Mutations in an antibody Fv against a Mor transcription activator domain

The target is a Mor transcription activator domain-containing protein from Bacillota, with the sequence: MSKNERALNKLKSLVDADVYIKLLVMFAGETIYFPAAGSPKDKQERNRAIQQEYYSGASVPDLMELYGLSESQIRRIIAKVG

The starting Fv, numbered sequentially along VH and along VL, is: VH: QVQLQESGPGLVAPSQSLSITCTVSGFSLTDYNVNWVRQPPGKGLEWLGMIKDDGTINYNSALKSRLSISKDNSKSQVFLKMNSLHTDDTARYYCARNYKTAMKYWGQGTTLTVSS VL: DIVLTQSPASLSASVGETVTITCRASGNIGNNLAWYQQKQGKSPQLLVYYASNLADGVPSRFSGSGSGTQYSLKINSLQPEDFGSYYCQHSGITESTFGGGTKLEIK

Predicted starting complex, target first:
Amino acid sequence: MSKNERALNKLKSLVDADVYIKLLVMFAGETIYFPAAGSPKDKQERNRAIQQEYYSGASVPDLMELYGLSESQIRRIIAKVG
Amino acid sequence: QVQLQESGPGLVAPSQSLSITCTVSGFSLTDYNVNWVRQPPGKGLEWLGMIKDDGTINYNSALKSRLSISKDNSKSQVFLKMNSLHTDDTARYYCARNYKTAMKYWGQGTTLTVSS
Amino acid sequence: DIVLTQSPASLSASVGETVTITCRASGNIGNNLAWYQQKQGKSPQLLVYYASNLADGVPSRFSGSGSGTQYSLKINSLQPEDFGSYYCQHSGITESTFGGGTKLEIK
């Protein structure tokens, strides 16, 4: 499976099927660069969103899928609120 | 397949206690949160509380003094207990599991009538 | 605590019409708002989560919008099966709450 096919499968899993089809039509033949996330500020903001969603009722498996993180990473993030 | 099913006593006298069981399948209670919601006849939905994967509980603050939620992870069961019942507690009681922060999976509910 | 105010309380409309139901929050809820449909004698069914995301299997004639304290559910080209009650819901950090509901009757 090519690098591009793996990226498209990730995108397909993150959005509704109708949104995915619209994206394929809208960006047909184009290349989109997703810059690497990694600044300490970006991770802090992501982690606060994860914490807020968890305390608002989101489950750990759903957060793992949404953010692409392992169970241990999610549980570490939600424990720090403590 | 995610399923939830409520079971309870049906009819209870005022001032007594209610105990309702939610039996779940298709998911683990150690991974997912479960809500309790009730609906009086002809009225709207009222959230009662949520028990989380780690066993911590959020309660409706207006009812907290009378509510107790617990679970048995190994039996896949969530329990709702309510003390000091009044006729206004007559309602259909549901359990529901979240998807994200919303309640996607619901039981069919069980009716409680509080009547002398 | 967040209070959700739904309007209208009841609504009557014909097949093919477009209707809008509103939900106002007493404070900013950060798009953490869901919409449910409940048909007579049935359990609620999730329509929309996170203000605008359509749940799987929900027809595209339903859409959610809004931000901050003001949210709406829109039903385009109303169908007979859309008869029922509609509820908005916010999942807070300590409590969840439902709006008072809107009863939609098809003429």
């Amino acid at each position: 499976m090519s690098k591009n096919e793996r990226a498209l499968n990730k995108l397909k899993s993150l959005v509704d099927a109708d949104v995915y089809i619209k994206l394929l039509v809208m960006f047909a033949g184009e290349t989109i660069y997703f810059p690497a996330a990694g600044s300490p500020k970006d991770k802090q903001e992501r982690n606060r969103a994860i914490q807020q969603e968890y305390y608002s009722g989101a489950s750990v498996p759903d957060l793992m899928e949404l953010y692409g993180l392992s169970e241990s990473q999610i549980r570490r993030i939600i424990a720090k609120v403590g | 397949q995610v399923q939830l099913q409520e079971s309870g006593p049906g009819l209870v006298a005022p001032s007594q206690s209610l105990s309702i069981t939610c039996t779940v399948s298709g998911f683990s209670l150690t991974d997912y949160n479960v809500n309790w919601v009730r609906q009086p006849p002809g009225k709207g939905l009222e959230w009662l509380g949520m028990i989380k994967d780690d066993g911590t509980i959020n309660y409706n603050s207006a009812l907290k003094s009378r509510l107790s939620i617990s679970k048995d992870n190994s039996k896949s069961q969530v329990f709702l207990k309510m003390n000091s019942l009044h006729t206004d507690d007559t309602a259909r009681y549901y359990c529901a599991r979240n998807y994200k922060t919303a309640m996607k999976y619901w039981g069919q509910g069980t009716t409680l009538t509080v009547s002398s | 605590d967040i209070v959700l105010t739904q309007s209208p309380a009841s609504l009557s409309a014909s097949v093919g019409e477009t209707v809008t139901i509103t939900c106002r929050a007493s404070g900013n809820i950060g798009n953490n708002l869901a919409w449910y449909q409940q048909k007579q004698g049935k359990s609620p069914q999730l329509l929309v989560y996170y203000a605008s995301n359509l749940a799987d299997g929900v027809p595209s004639r339903f859409s959610g919008s809004g931000s901050g304290t003001q949210y709406s559910l829109k039903i385009n080209s109303l169908q007979p099966e859309d008869f029922g009650s509609y509820y908005c819901q916010h999942s807070g950090i300590t409590e969840s709450t439902f709006g008072g509901g809107t009863k939609l009757e098809i003429k």

All structures and binding outcomes described here are computed, and none is measured.

The first step combines VH Y32T + VH Y99R + VL Y49F. VH Tyr32 rests against target Ser59 and Pro61, VH Tyr99 grazes target Asp62, and VL Tyr49 has no stable contact. The combination is predicted to destabilize the complex. No reliable binding arrangement emerges. Losing the ring against Pro61 may matter, but the three effects cannot be separated.

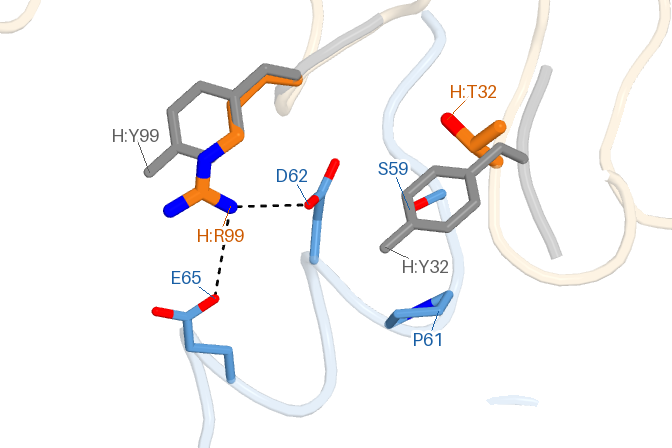
VH Y32T + VH Y99R near target Ser59, Pro61, Asp62 and Glu65, with old side chains gray, new ones orange and target residues blue. Only one of the repeated predictions is pictured each time, with dashes for its possible hydrogen bonds; the discussion ignores those that don't recur across predictions.

Step 2, VL L54V, shortens a CDR-L2 leucine that makes no lasting contact with the target. Predicted stability is essentially unchanged. The valine is equally uninvolved, which probably explains the tolerance.

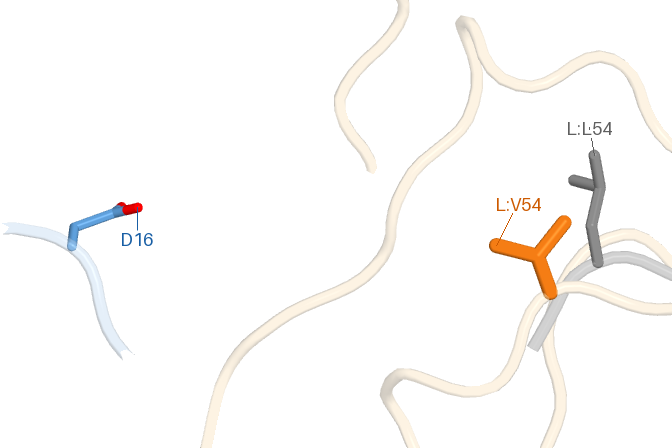
VL L54V with target Asp16.

Step 3, VH N33M, replaces a CDR-H1 asparagine that hydrogen-bonds to the backbone of target Gly57. This mutation is predicted to stabilize the complex and becomes the running best. The methionine lies against target Tyr54 and Gly57. Elsewhere, VL Tyr50 gains a hydrogen bond to target Glu53, while VH Asp53 loses its salt bridge to target Arg75. A long, flexible, nonpolar side chain apparently covers the aromatic ring and neighboring loop well enough to repay the lost polar bonds.

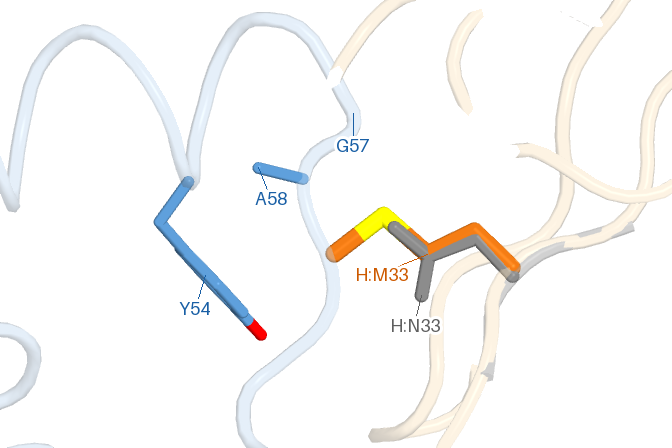
VH N33M with target Tyr54, Gly57 and Ala58.

In step 4, VL G92Y puts a ring on a CDR-L3 glycine that brushes target Tyr55 and Ser56. The predicted effect is destabilizing. The tyrosine finds no persistent contact, suggesting that the loop needs glycine's small size or backbone freedom.

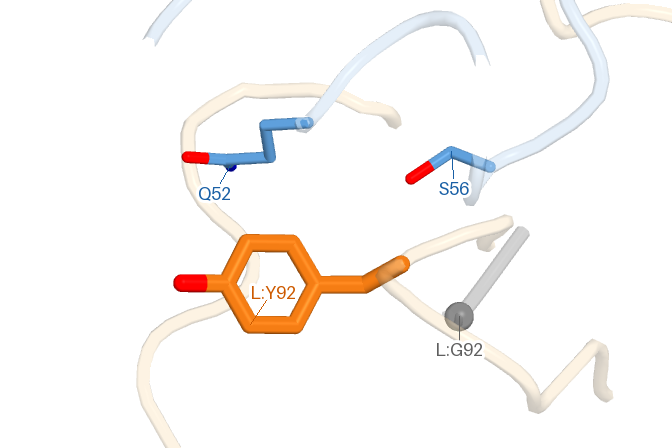
VL G92Y with target Gln52 and Ser56.

Step 5 is VH Y32L + VH Y99D + VL G92R. VH Tyr32 covers target Ser59 and Pro61, VH Tyr99 now sits against target Asp62, and VL Gly92 skims target Tyr55 and Ser56. Strong destabilization is predicted, and the Fv cannot be placed with confidence. An aspartate beside Asp62 could be repelled, although the other two mutations may also contribute.

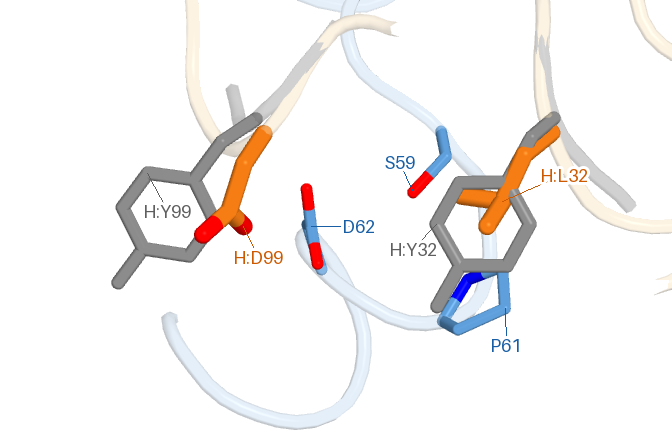
VH Y32L + VH Y99D, superimposed on the earlier pose, with target Ser59, Pro61 and Asp62.

Step 6 tries VH Y99R + VL S91T + VL G92R, where VH Tyr99 contacts target Asp62, VL Ser91 contacts target Ser56, and VL Gly92 lightly meets target Tyr55 and Ser56. The set is predicted to destabilize the complex severely. The binding geometry is again uncertain. Arginine might seem a natural partner for Asp62, but any benefit may be overwhelmed by losing the ring or crowding CDR-L3.

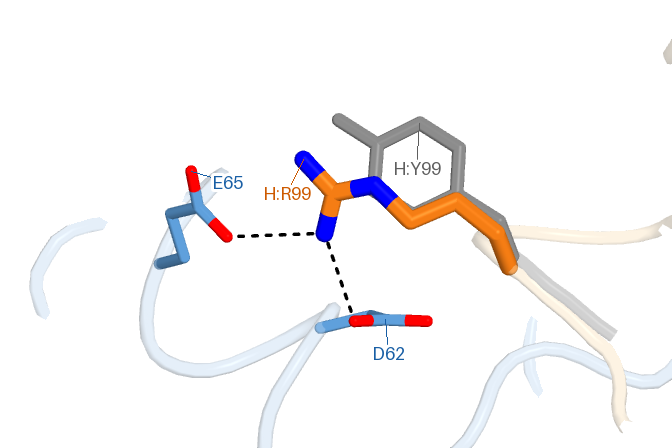
VH Y99R with target Asp62 and Glu65.

Step 7, VH K52G, removes a CDR-H2 side chain that only just reaches target Tyr55. The model predicts a large loss of stability and yields no dependable pose. So faint a contact does not explain the effect; glycine may loosen the loop that carries VH Asp53.

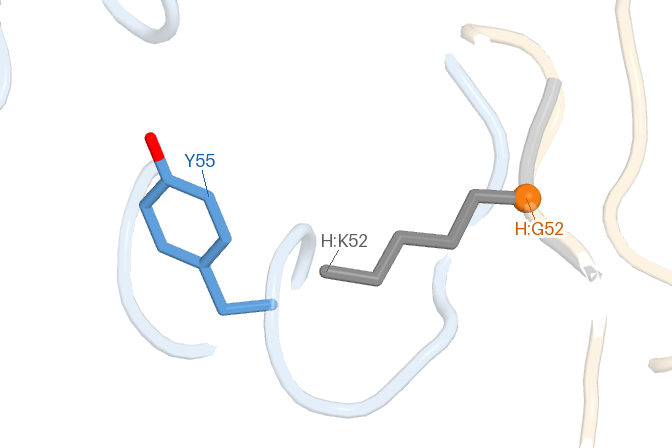
VH K52G, superimposed on the earlier pose, with target Tyr55.

Step 8 pairs VH D54V + VH K100R. VH Asp54 grazes target Tyr54, while VH Lys100 leans on target Leu66 and hydrogen-bonds through its own backbone to target Asp62. Together they are predicted to stabilize the complex, and both enter the running best. VH Arg100 keeps the lysine's contacts and adds a salt bridge to target Glu53, and VH Val54 lightly touches target Tyr54 and Arg75. VH Asp53 regains its bridge to Arg75, while VL Tyr50 releases Glu53. Better charge pairing, helped by arginine's long reach, is a plausible cause, though neither mutation is tested alone.

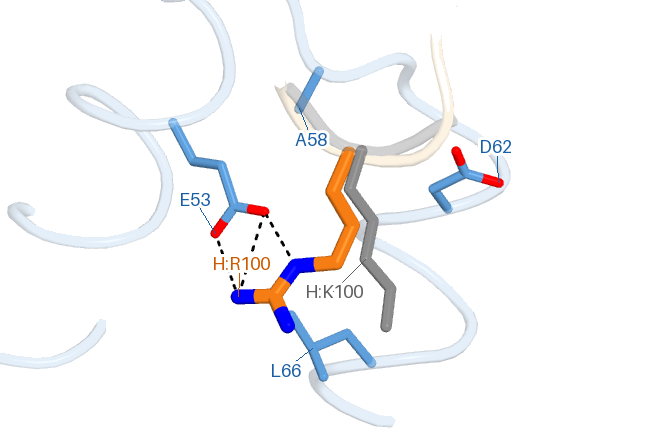
VH K100R with target Glu53, Ala58, Asp62 and Leu66.

Step 9 introduces VH K52R + VH T101H + VL G92R. VH Lys52 has marginal contact with target Tyr55, VH Thr101 fits against target Glu53 and Ser56, and VL Gly92 brushes target Tyr55 and Ser56. The complex is predicted to be less stable. VH Arg52 hydrogen-bonds to the backbone of target Tyr54 and VL Asn32 to target Ser56, but VL Arg92 adds nothing. VH His101 retains only Ser56, and VH Arg100 loses its backbone bond to target Asp62. The new hydrogen bonds seemingly fail to offset a poorer CDR-H3 fit.

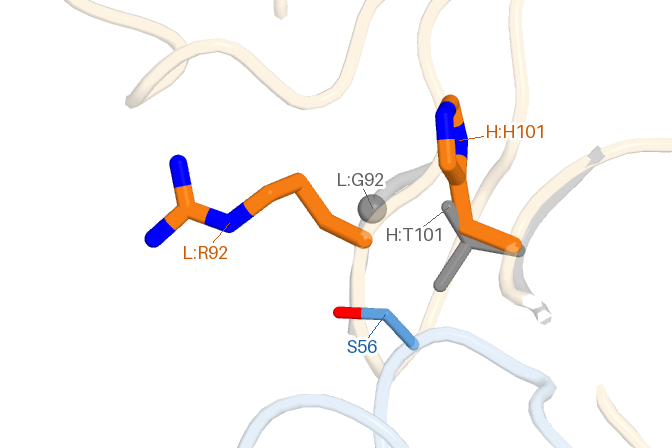
VH T101H + VL G92R near target Ser56, with the earlier binder superimposed on the new pose.

Step 10, VL I29V, trims a CDR-L1 isoleucine with no regular target contact. The prediction is neutral, consistent with the valine also staying out of the interface.

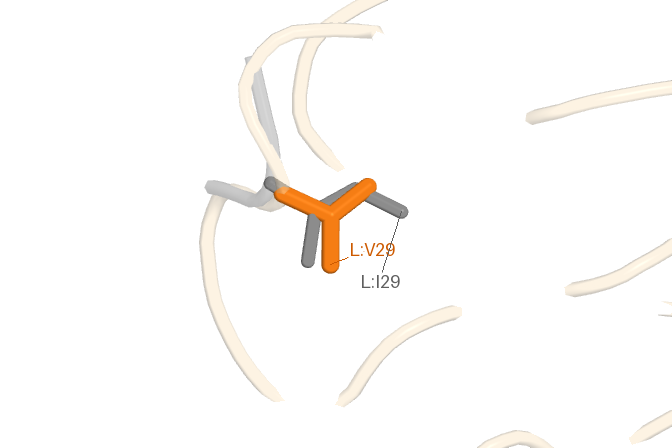
VL I29V, with the earlier binder superimposed on the new pose and no target residue close enough to draw.

Step 11, VL S96A, removes the hydroxyl from a CDR-L3 serine that does not consistently touch the target. Computed stability stays about the same. The alanine makes no contact either, and although VL Ser91 loses a hydrogen bond to the backbone of target Ser56, that bond appears dispensable.

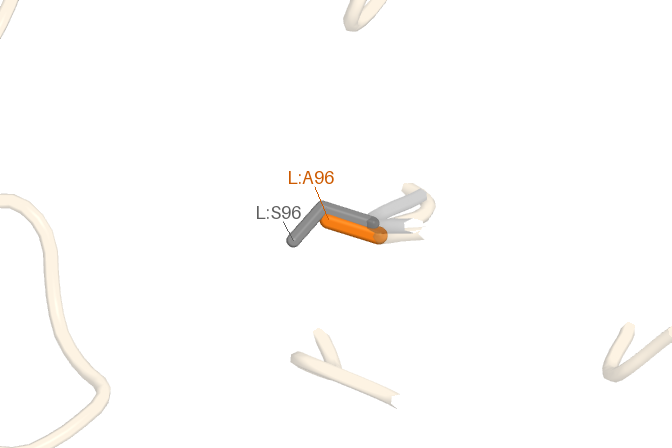
VL S96A, with no target residue close enough to draw.

Step 12 joins VH V54Y + VH Y99R. VH Val54 skims target Tyr54 and Arg75, and VH Tyr99 rests on target Asp62. The pair is predicted to destabilize the complex. The new VH Tyr54 only grazes target Tyr54, VH Arg99 scarcely meets Asp62, and the bridge from VH Asp53 to Arg75 disappears. Both larger-looking opportunities, ring against ring and charge against charge, go unrealized, so the lost contacts probably dominate.

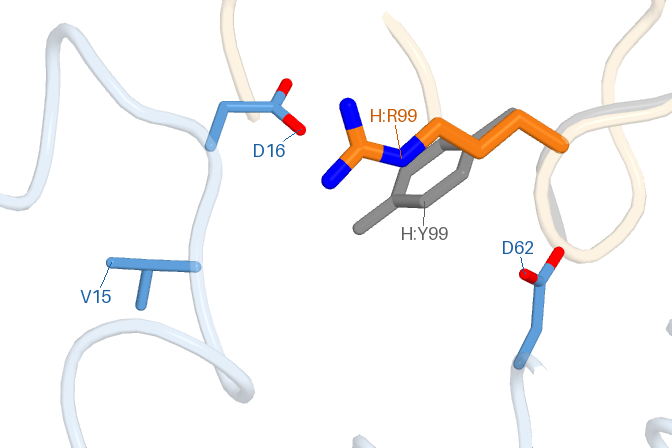
VH Y99R near target Val15, Asp16 and Asp62, with the earlier binder superimposed on the new pose.

Step 13 is VH M33V + VH T101H + VL S91T. VH Met33 covers target Tyr54 and Gly57, VH Thr101 meets target Glu53 and Ser56, and VL Ser91 hydrogen-bonds to the Ser56 backbone. A marked destabilization is predicted. VH Val33 reaches only Gly57, VH His101 hardly touches Ser56, and VL Thr91 contacts Ser56 without the hydrogen bond. VH Met50 also leaves Gly57, and VH Asp53 loses its bridge to target Arg75. Valine may be too short and histidine too bulky, but the blame cannot be apportioned.

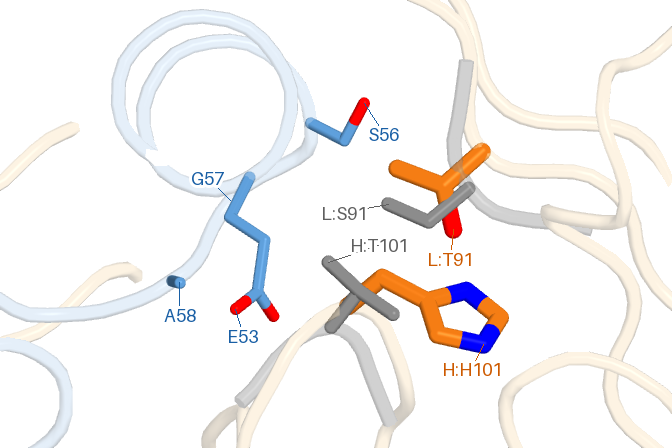
VH T101H + VL S91T with target Glu53, Ser56, Gly57 and Ala58.

Step 14 brings together VH K52F + VH T56A + VL S96A. VH Lys52 brushes target Tyr55, while VH Thr56 and VL Ser96 have no sustained contact. The mutations are predicted to stabilize the complex, and all three join the running best. VH Phe52 settles against target Tyr54 and Tyr55, and neither alanine engages the target. VH Met33 extends to target Ala58 and Ser59, and VL Ser91 trades its hydrogen bond for simple contact with target Ser56. Aromatic packing is an attractive explanation, since VL S96A was neutral alone, but VH T56A may share the credit.

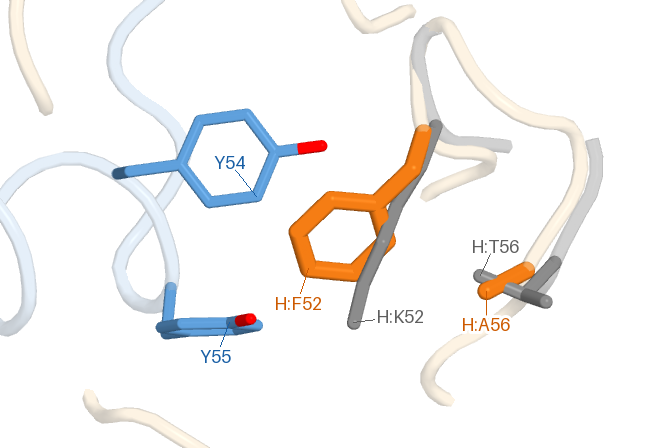
VH K52F + VH T56A with target Tyr54 and Tyr55.

Step 15, VH D31E, lengthens an acidic CDR-H1 residue lying against target Pro61. No appreciable change in stability is predicted. Glutamate keeps the same contact, so the extra methylene seems to offer nothing.

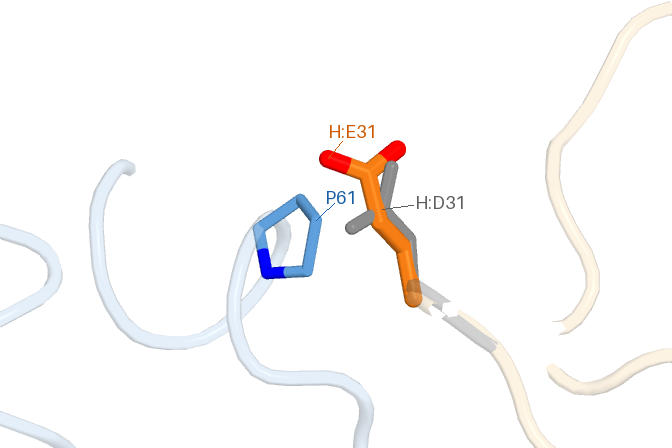
VH D31E with target Pro61.

Step 16, VL G92P, replaces the glycine that lightly touches target Tyr55 and Ser56. The mutation is predicted to destabilize the complex. Proline keeps those faint contacts, but neighboring VL Ser91 no longer rests on Ser56. As with tyrosine here, the loop may lose a shape that glycine permits.

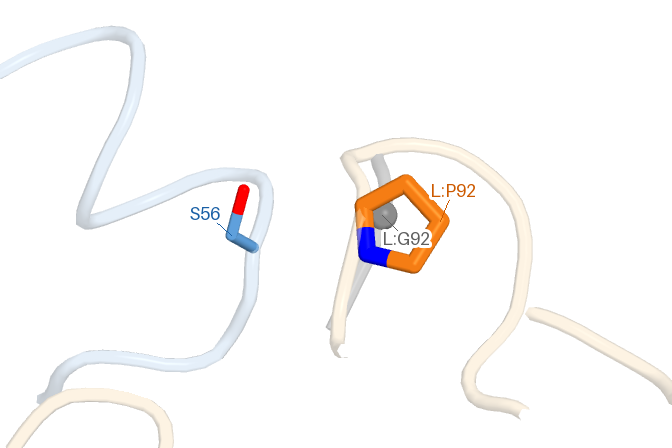
VL G92P with target Ser56.

The best design overall comes from step 14 and carries VH N33M + VH K52F + VH D54V + VH T56A + VH K100R + VL S96A. It is predicted to form a far more stable complex than the starting Fv, with a confidently modelled interface.

Its sequence is: VH: QVQLQESGPGLVAPSQSLSITCTVSGFSLTDYMVNWVRQPPGKGLEWLGMIFDVGAINYNSALKSRLSISKDNSKSQVFLKMNSLHTDDTARYYCARNYRTAMKYWGQGTTLTVSS VL: DIVLTQSPASLSASVGETVTITCRASGNIGNNLAWYQQKQGKSPQLLVYYASNLADGVPSRFSGSGSGTQYSLKINSLQPEDFGSYYCQHSGITEATFGGGTKLEIK

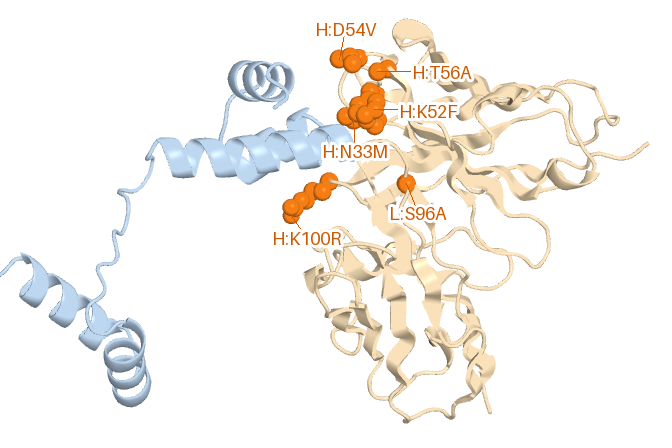
The final complex, with the target pale blue, the binder pale orange and side chains that differ from the start as orange spheres.

For this target, the predictions favor nonpolar cover over the helical Tyr54 and Tyr55 and the adjoining Gly57 to Ser59 loop. A long, flexible methionine at VH 33 and an aromatic ring at VH 52 provide it, supported by VH Met50, VL Ile93 and a hydrogen bond from VH Asn98 to the Gly57 backbone. Around this patch they favor complementary charges: VH Arg100 with target Glu53, and VH Asp53 with target Arg75. They also favor keeping VH Tyr32 against target Pro61, VH Tyr99 against target Asp62, and the small VH Thr101 and VL Ser91 beside target Ser56, although these four were changed only in combinations.

The clearest predicted liabilities are glycine at VH 52 and tyrosine or proline in place of VL Gly92. Charged residues at VH 99, histidine at VH 101 and arginine at VL 92 appear only in combinations predicted to destabilize the complex. Conservative mutations at VH 31 and at VL 29, 54 and 96 make little computed difference.